# Designing a minibinder against a Chryseobacterium NUMOD4 domain-containing protein

A surface that mixes exposed strand edges, hydrophobic side chains and many arginines and lysines poses a problem of balance: a binder has to satisfy backbone hydrogen bonds and cover nonpolar patches without stranding a charge. The target, a NUMOD4 domain-containing protein from Chryseobacterium, presented such a site to a 69-residue minibinder. All structures and changes in binding were computational predictions, unchecked by experiment.

Target sequence: MKLPTELDDEYINTVLSNLSLKDLPDEQWKLIEGFDNYAISSYGRVKSRERLVPLPNGGEQKILAKIMKPQVFRYFNKHLKAHFYNVRCNLSIEGKVYGKSTARLVYYHFVEKFDVDDLSFRISFKDENRFNVHFSNLEKVTTVALRNNVLNKGRGKKGNYQQAVHQYKVNGDFVASYENIYAASKILKINHTHILAVVNKKKNYRRNIPMVSKRLYTN

Starting binder: MIRIYAEITEKGIAVFFLERGDDVYELFEMIGFDSDEEVLEMISNMQETVDGLNDEEVDQFIEEMQNGY

The predicted pose of the binder on its target:
């Protein structure tokens, strides 16, 4: 599968794409707390350690050590009309997989411990390159996300479920107004989630995604 | 009912969605993966996470996924 052009970054190409077990210059490794089978490096590489795994039929399988390929997530920020990137990794324990931010793990192990699951902290990048997860490039900052989440529960303005609902015919003609989505649901005998989907059209808007080749599900 | 799914473009970008009834939310894109199994594993992990959540917690999950947490 071809990599998108934006992955042609110097740190990706020289550090994150290097899957050799050979250490990079001055590279340090630490076991990841809570994930005994994995180590993280000062450069943000992740190593799966050699181990023995039981087979279902009673034997054992030797799992060789390897450098894990990083994942790259891309996000669109609608206010800035720009994309942002995060480098991530998957850690397995007892058959369960946990996605982790590479920058948060590097900062935790090489700069300063903090609760990596506490989302009031964000990691910023001194050179503004989100692919450069080297510990020397990382800072911890406090976010206002907790306050925004409280305000999003409707304390500053009516929430999605409390807003008035206006009903229109397909041709655009006005039909009725309802005090809230539950009032509309009761009168129209339509499930409130269907009404909410119409009311929140901009939040439910899918971008036109050109050239989609396939859709994947579980099951 | 909550469904996590992904759509893969010809350029190798996997776009992740959450479907709740008739509502569809675009969450994030995964790039630089090698195979469909990698995408399917991510879908499975997210599905396990959301299966235990109530509607408010799902709304919070959507916001966190859309904002890069």
């Amino acid at each position: 599968m071809k990599l998108p052009t934006e992955l042609d970054d110097e740190y990706i190409n020289t550090v994150l794409s290097n899957l050799s077990l050979k250490d990079l210059p001055d590279e340090q490794w630490k076991l990841i707390e809570g994930f005994d089978n994995y180590a993280i490096s000062s450069y943000g590489r992740v190593k799966s350690r050699e181990r023995l795994v039981p087979l279902p039929n009673g034997g054992e399988q030797k799992i060789l050590a390897k450098i894990m390929k990083p994942q790259v997530f891309r996000y669109f920020n609608k206010h800035l009309k720009a994309h942002f990137y995060n480098v991530r990794c998957n850690l397995s324990i007892e058959g369960k997989v946990y996605g982790k931010s590479t920058a948060r793990l590097v900062y935790y192990h090489f700069v300063e411990k903090f609760d990596v699951d506490d989302l009031s902290f964000r990691i910023s990048f001194k050179d503004e390159n989100r692919f450069n997860v080297h510990f020397s490039n990382l800072e911890k900052v406090t976010t206002v996300a907790l306050r925004n989440n409280v305000l999003n529960k409707g304390r500053g303005k009516k929430g999605n479920y409390q807003q008035a609902v206006h009903q229109y015919k397909v041709n655009g003609d006005f039909v009725a107004s309802y005090e809230n989505i539950y009032a509309a649901s009761k009168i129209l005998k339509i499930n409130h989630t269907h009404i909410l989907a119409v009311v929140n059209k901009k939040k439910n808007y899918r971008r036109n995604i050109p050239m989609v080749s396939k859709r994947l599900y579980t099951n | 009912m909550i469904r996590i799914y992904a759509e893969i473009t010809e350029k190798g970008i996997a776009v992740f969605f959450l479907e709740r009834g008739d509502d569809v939310y675009e969450l994030f894109e995964m790039i630089g993966f090698d195979s469909d199994e990698e995408v399917l594993e991510m879908i499975s992990n997210m599905q396990e996470t959301v299966d235990g959540l109530n509607d408010e917690e799902v709304d919070q999950f959507i916001e966190e996924m859309q904002n890069g947490y």

Mutations always refer to the binder. Each design was compared with the parent sequence, the best one up to that point.

## The first strand and its neighbours

The first design was I8Q/F17D/D23E. Binder I8 had paired its backbone with target S213 and K214 and packed on K214 and L216. F17 had rested on target R206 and I209, and D23 had hydrogen-bonded to target N204. The design ranked far lower and yielded no reliable bound structure. Making two hydrophobic side chains polar may have undermined the interface or the fold, but no single mutation could be blamed.

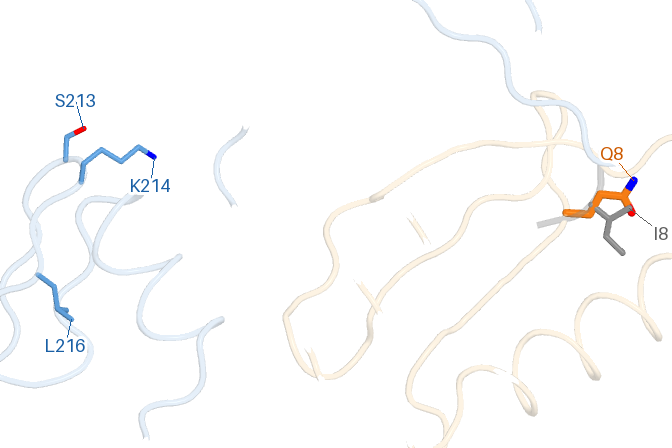
I8Q beside target S213, K214 and L216, with the old side chain gray, the new one orange and target residues blue. Only one of the repeated predictions is pictured each time, with dashes for its possible hydrogen bonds; some don't hold up in repeat predictions, and the text doesn't count them.

L40W enlarged a first-helix residue that had packed on target L216. Predicted affinity held level, and the parent sequence stayed. The tryptophan lay against target Y217 and T218, and binder Q47 reached T218, while binder D36 left L216. The gains and losses seemed to cancel.

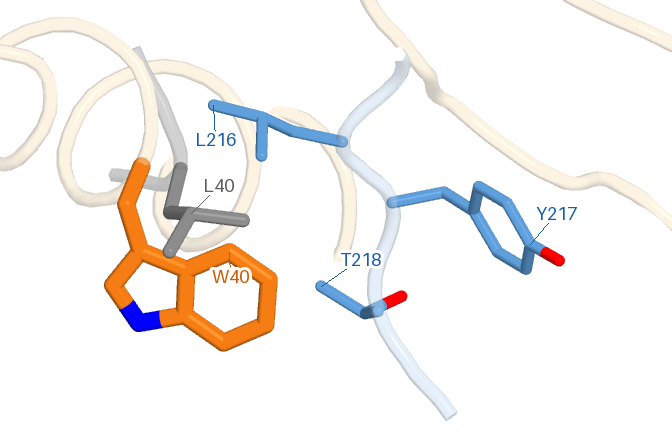
L40W with target L216, Y217 and T218.

In E7Q/L40E/N45D, binder E7 had formed salt bridges with target R206 and R215, L40 had covered target L216, and N45 had touched target V97. Predicted affinity fell. The pose shifted, Q7 and E40 found no lasting partners, and binder Y5 and A6 lost their contacts, though D45 stayed on V97. Removing a charge from between arginines and adding one beside a leucine were both plausible costs.

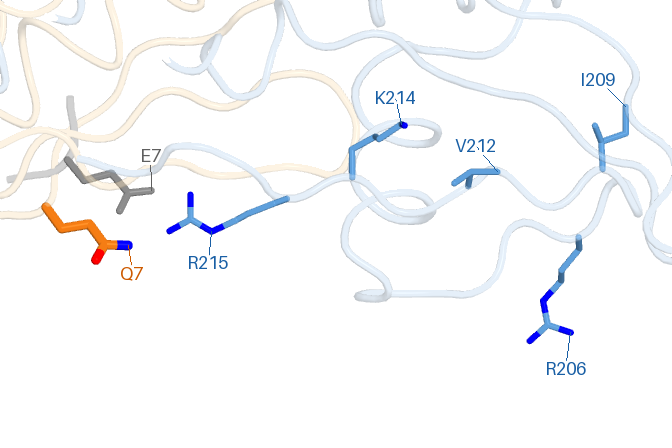
E7Q with target R206, I209, V212, K214 and R215.

## The strand edges and the C terminus

E29M/E48Q/Q66F came next. Binder E29 had paired its backbone with target R74 and formed salt bridges with R74 and R207, whereas E48 and Q66 had only grazed target K96 and Y75, respectively. This design ranked far below the parent sequence. M29 kept the backbone pairing but not the salt bridges, and binder E26 also lost its bridge to R207. Q48 had no stable contact and F66 remained peripheral. Lost charge pairing was the likeliest cause, although E29M was not tested alone.

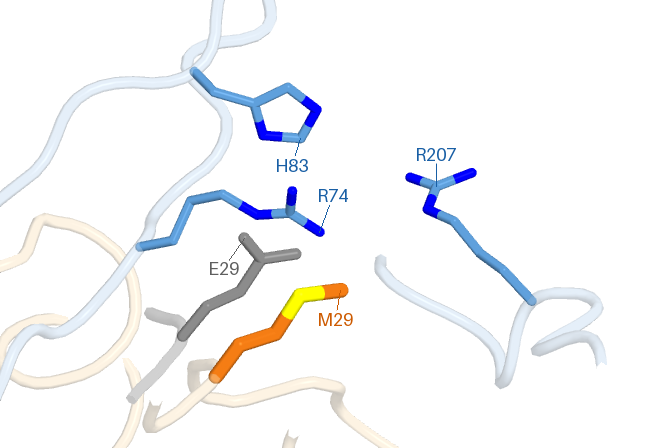
E29M with target R74, H83 and R207.

I8M altered the residue that had lain along target S213, K214 and L216. The ranking was essentially unchanged, and the mutation was not kept. M8 made no persistent contact, and binder Y5 and A6 came away from target R215, L216 and Y217. The contacts did not explain why such losses cost so little.

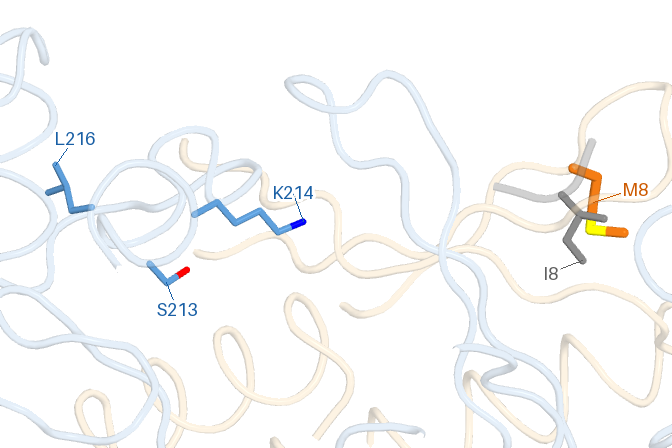
I8M with target S213, K214 and L216.

Y69A trimmed the binder's last residue, which had packed on target L119 and R122 and hydrogen-bonded to R122. Predicted affinity stayed about the same, so the tyrosine remained. The alanine only brushed target N86, S101, R104 and L119, and binder N67 lost its bond to R122. The terminal ring apparently contributed little net benefit.

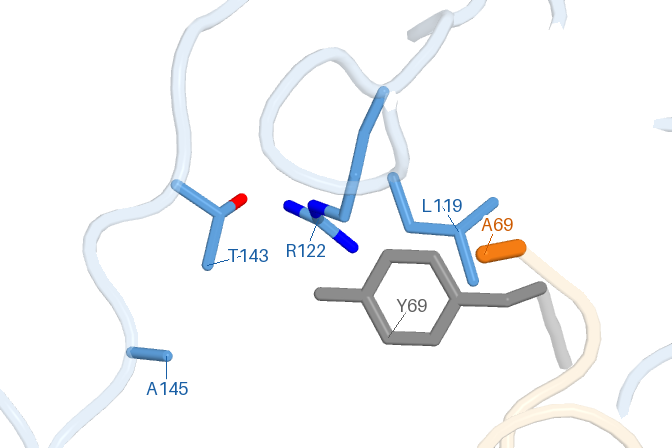
Y69A with target L119, R122, T143 and A145.

E7W/D36Y/G68A replaced binder E7, which had bridged target R206 and R215; D36, which had bridged target K214 and touched L216; and G68, whose backbone had bonded to target N86. The design ranked alongside the parent sequence and did not replace it. The pose moved, neither aromatic residue settled on the target, and first-strand backbone bonds were lost, while A68 packed on target Y75 and N86. The shift made individual effects hard to read.

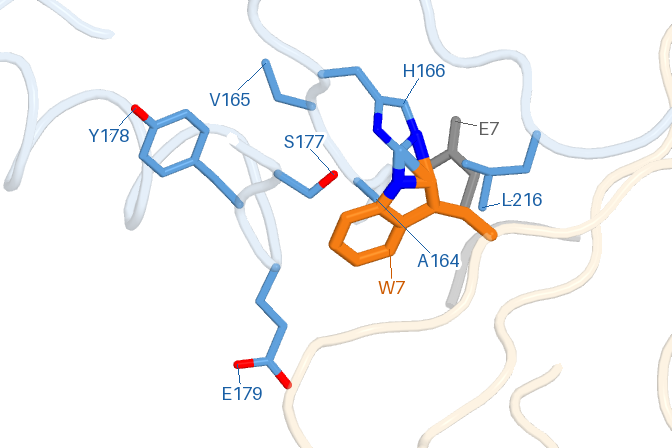
E7W, with the old binder laid onto the new pose, near target A164, V165, H166, S177, Y178, E179 and L216.

N67E put an acid in the second helix, where the asparagine had made a backbone hydrogen bond to target R122. Predicted affinity rose, and this became the parent sequence. E67 formed a salt bridge with target K202, and binder I31 gained contact with target E6. A carboxylate probably suited these basic surroundings better than a neutral amide.

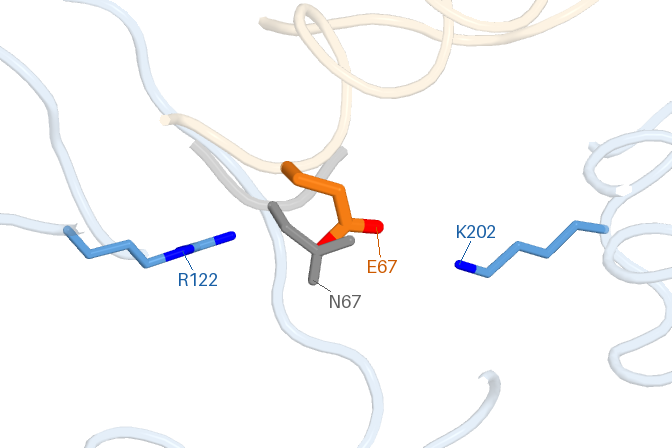
N67E with target R122 and K202.

## The paired strands and adjoining helices

In F28Y/I31E/Y69A, binder F28 had packed on target F73 and Y75, and Y69 on target L119 and R122. I31 had paired its backbone with target V72 amid target E6, L7 and Y85. The design ranked far lower, with no dependable pose. Since Y69A alone had been neutral, suspicion fell on the other mutations, especially a carboxylate placed among nonpolar groups and near target E6.

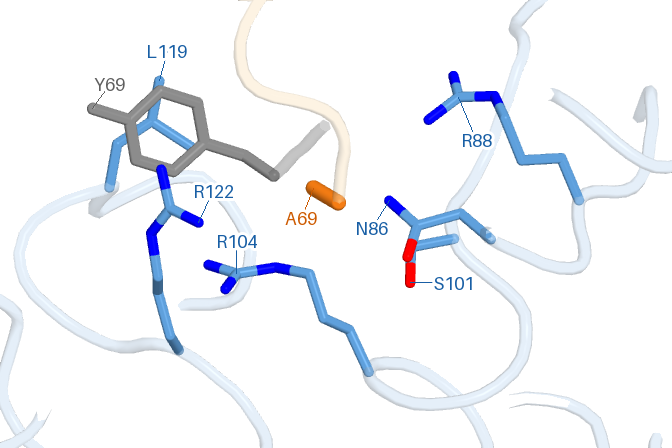
Y69A, with the variant laid onto the earlier design's pose, near target N86, R88, S101, R104, L119 and R122.

A6I added bulk to a residue that had met target L216 only through backbone pairing. Predicted affinity dropped. The isoleucine kept that pairing and packed on L216, but contacts elsewhere rearranged, and binder D36 stopped packing on target K214. The branched side chain may have crowded its neighbours, though the contacts gave no clear explanation.

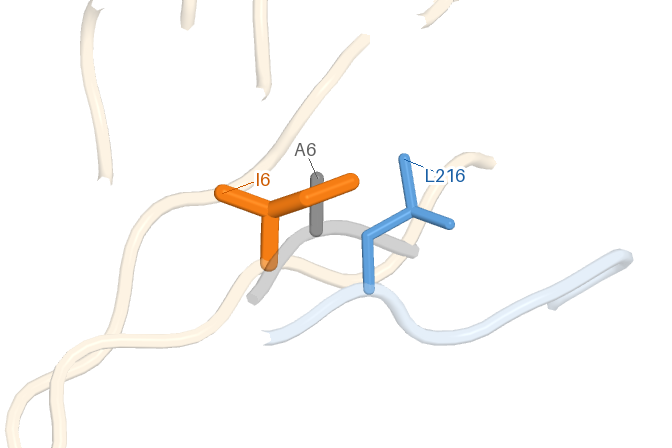
A6I with target L216.

I31L moved the branch point of the side chain that had touched target E6, L7, V72 and Y85. The design ranked higher and was carried forward. L31 retained the backbone bond to V72 and packed on target P4, L7 and R74. With size and hydrophobicity conserved, a better shape match was the likely reason.

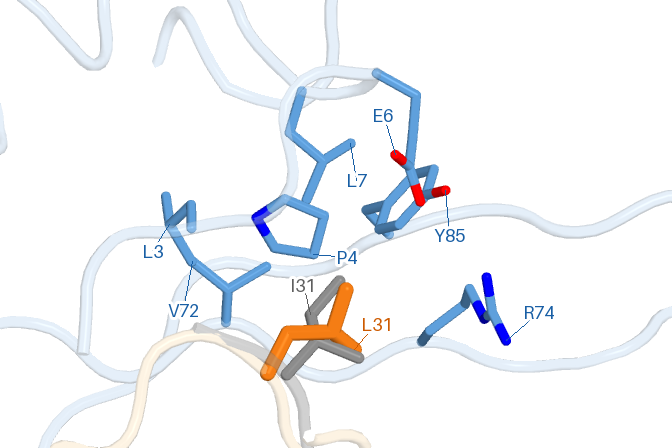
I31L with target L3, P4, E6, L7, V72, R74 and Y85.

E10K/M42N/M65E followed. Binder E10 had paired with and packed on target M211, M42 had rested on target F73, and M65 had skimmed target Y75. Predicted affinity rose, and all three mutations entered the parent sequence. K10 and E65 behaved much like their predecessors, while N42 hydrogen-bonded to target Q71 and N90. Binder E41 also engaged target N90 and V97, and M30 reached Q71. This polar network offered a plausible explanation, but the gain belonged to the set.

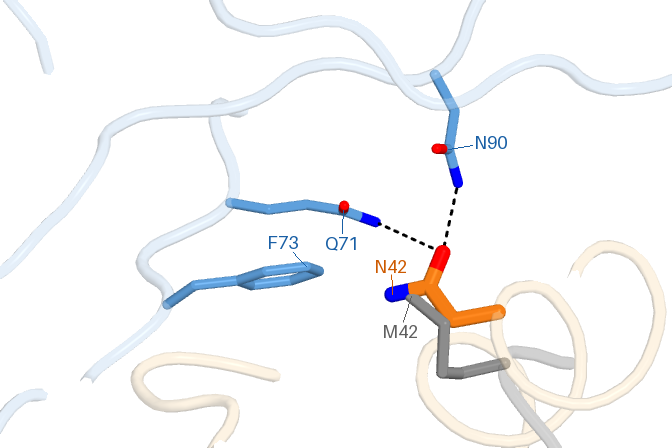
M42N with target Q71, F73 and N90.

## The third strand and second helix

E29D shortened the acid that had bridged target R74 and R207. The ranking barely moved, and glutamate was retained. D29 preserved both salt bridges and the backbone pairing, suggesting that charge mattered more than reach here.

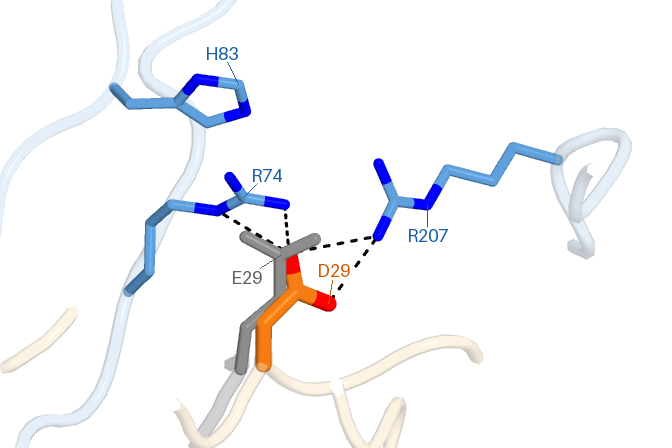
E29D with target R74, H83 and R207.

F28Y, now on its own, added a hydroxyl to the ring that had packed on target F73 and Y75. The design ranked lower. Y28 kept both partners, while binder E41 lost contact with target V97. The hydroxyl gained no hydrogen bond to the target and may have been costly to desolvate.

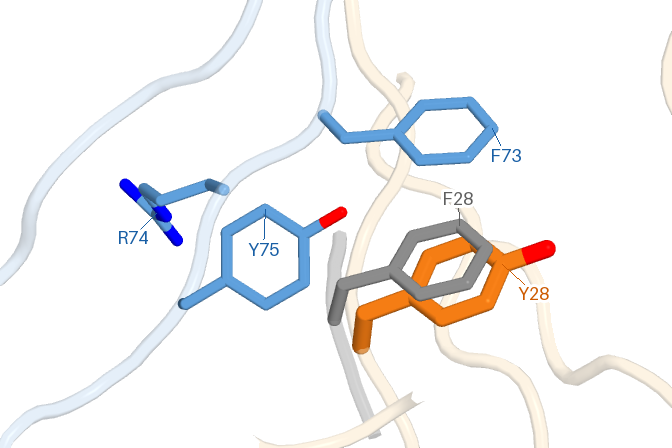
F28Y with target F73, R74 and Y75.

L31R introduced a positive charge where the leucine, in the current parent sequence, had packed on target P4, V72 and R74. Predicted affinity fell. R31 formed a salt bridge with target E6 but also sat close to target R74, and binder N42 lost its bond to target Q71. Repulsion and poorer nonpolar packing probably outweighed the new bridge.

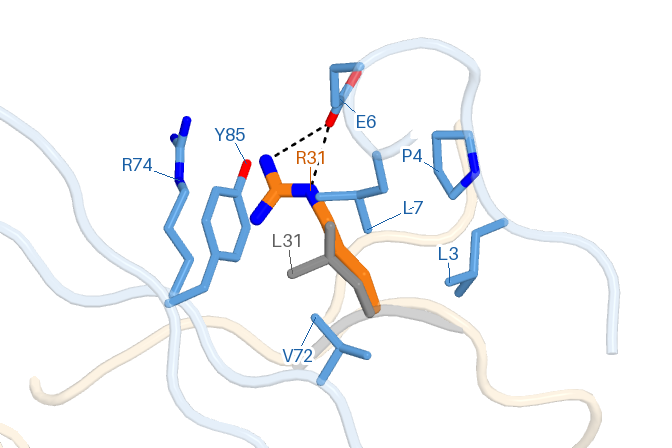
L31R with target L3, P4, E6, L7, V72, R74 and Y85.

E56D shortened a second-helix residue that had no consistent target contact. Predicted affinity was about unchanged, and the mutation was dropped. D56 merely grazed target K153, as might be expected of a position with little role in the interface.

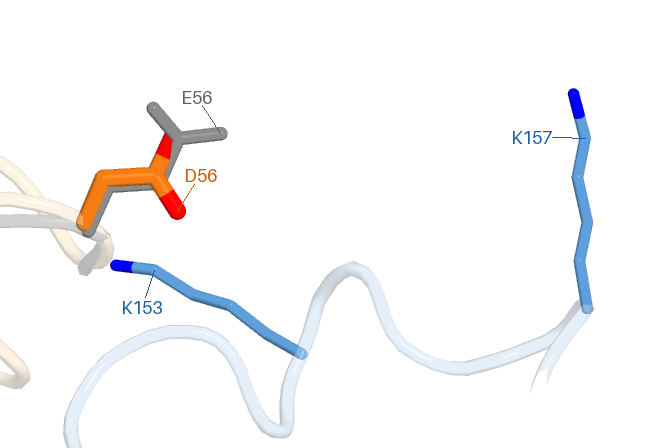
E56D with target K153 and K157.

## The interface as a whole

The best design was E10K/I31L/M42N/M65E/N67E. It ranked far higher than the starting binder, and its interface was predicted with confidence.

Final binder: MIRIYAEITKKGIAVFFLERGDDVYELFEMLGFDSDEEVLENISNMQETVDGLNDEEVDQFIEEEQEGY

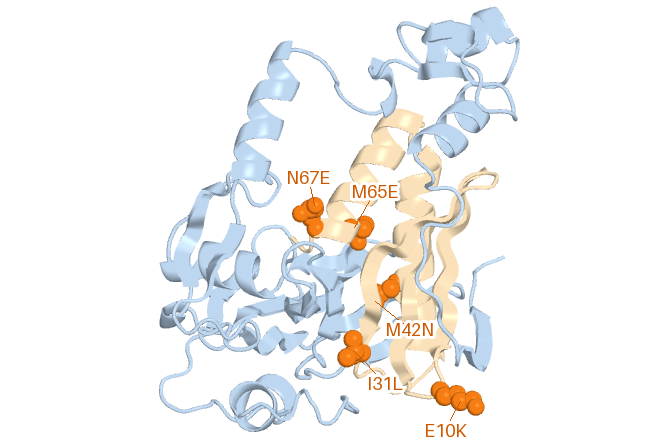
The final complex, with the target pale blue, the binder pale orange and side chains that differ from the start shown as orange spheres.

The predictions favored a binder that paired with two target strand edges: binder positions 6, 8 and 10 along target M211 to L216, and positions 29 and 31 along target V72 to R74. The third strand gave the clearest side-chain preferences, with phenylalanine at 28, an acid of either length at 29, and leucine at 31. On the first strand, alanine was preferred to isoleucine at 6, although some designs lost contacts there without ranking lower.

Around these strands, the models favored acids facing the target's basic residues. Binder E7, E26, D34, D36 and E38 all made salt bridges, as did E67, whose partner in the final model was target R122 rather than K202. Hydrophobic residues at binder 39, 40 and 43 covered target L216, and N42 suited target Q71 and N90, with the caveat that it was never tested alone. Binder positions 56 and 69 tolerated the substitutions tried.

The predictions argued against a charge at binder 31, a hydroxyl on the ring at 28 and branched bulk at 6. Less directly, they argued against removing the acid at 29 or making positions 8 and 17 polar together.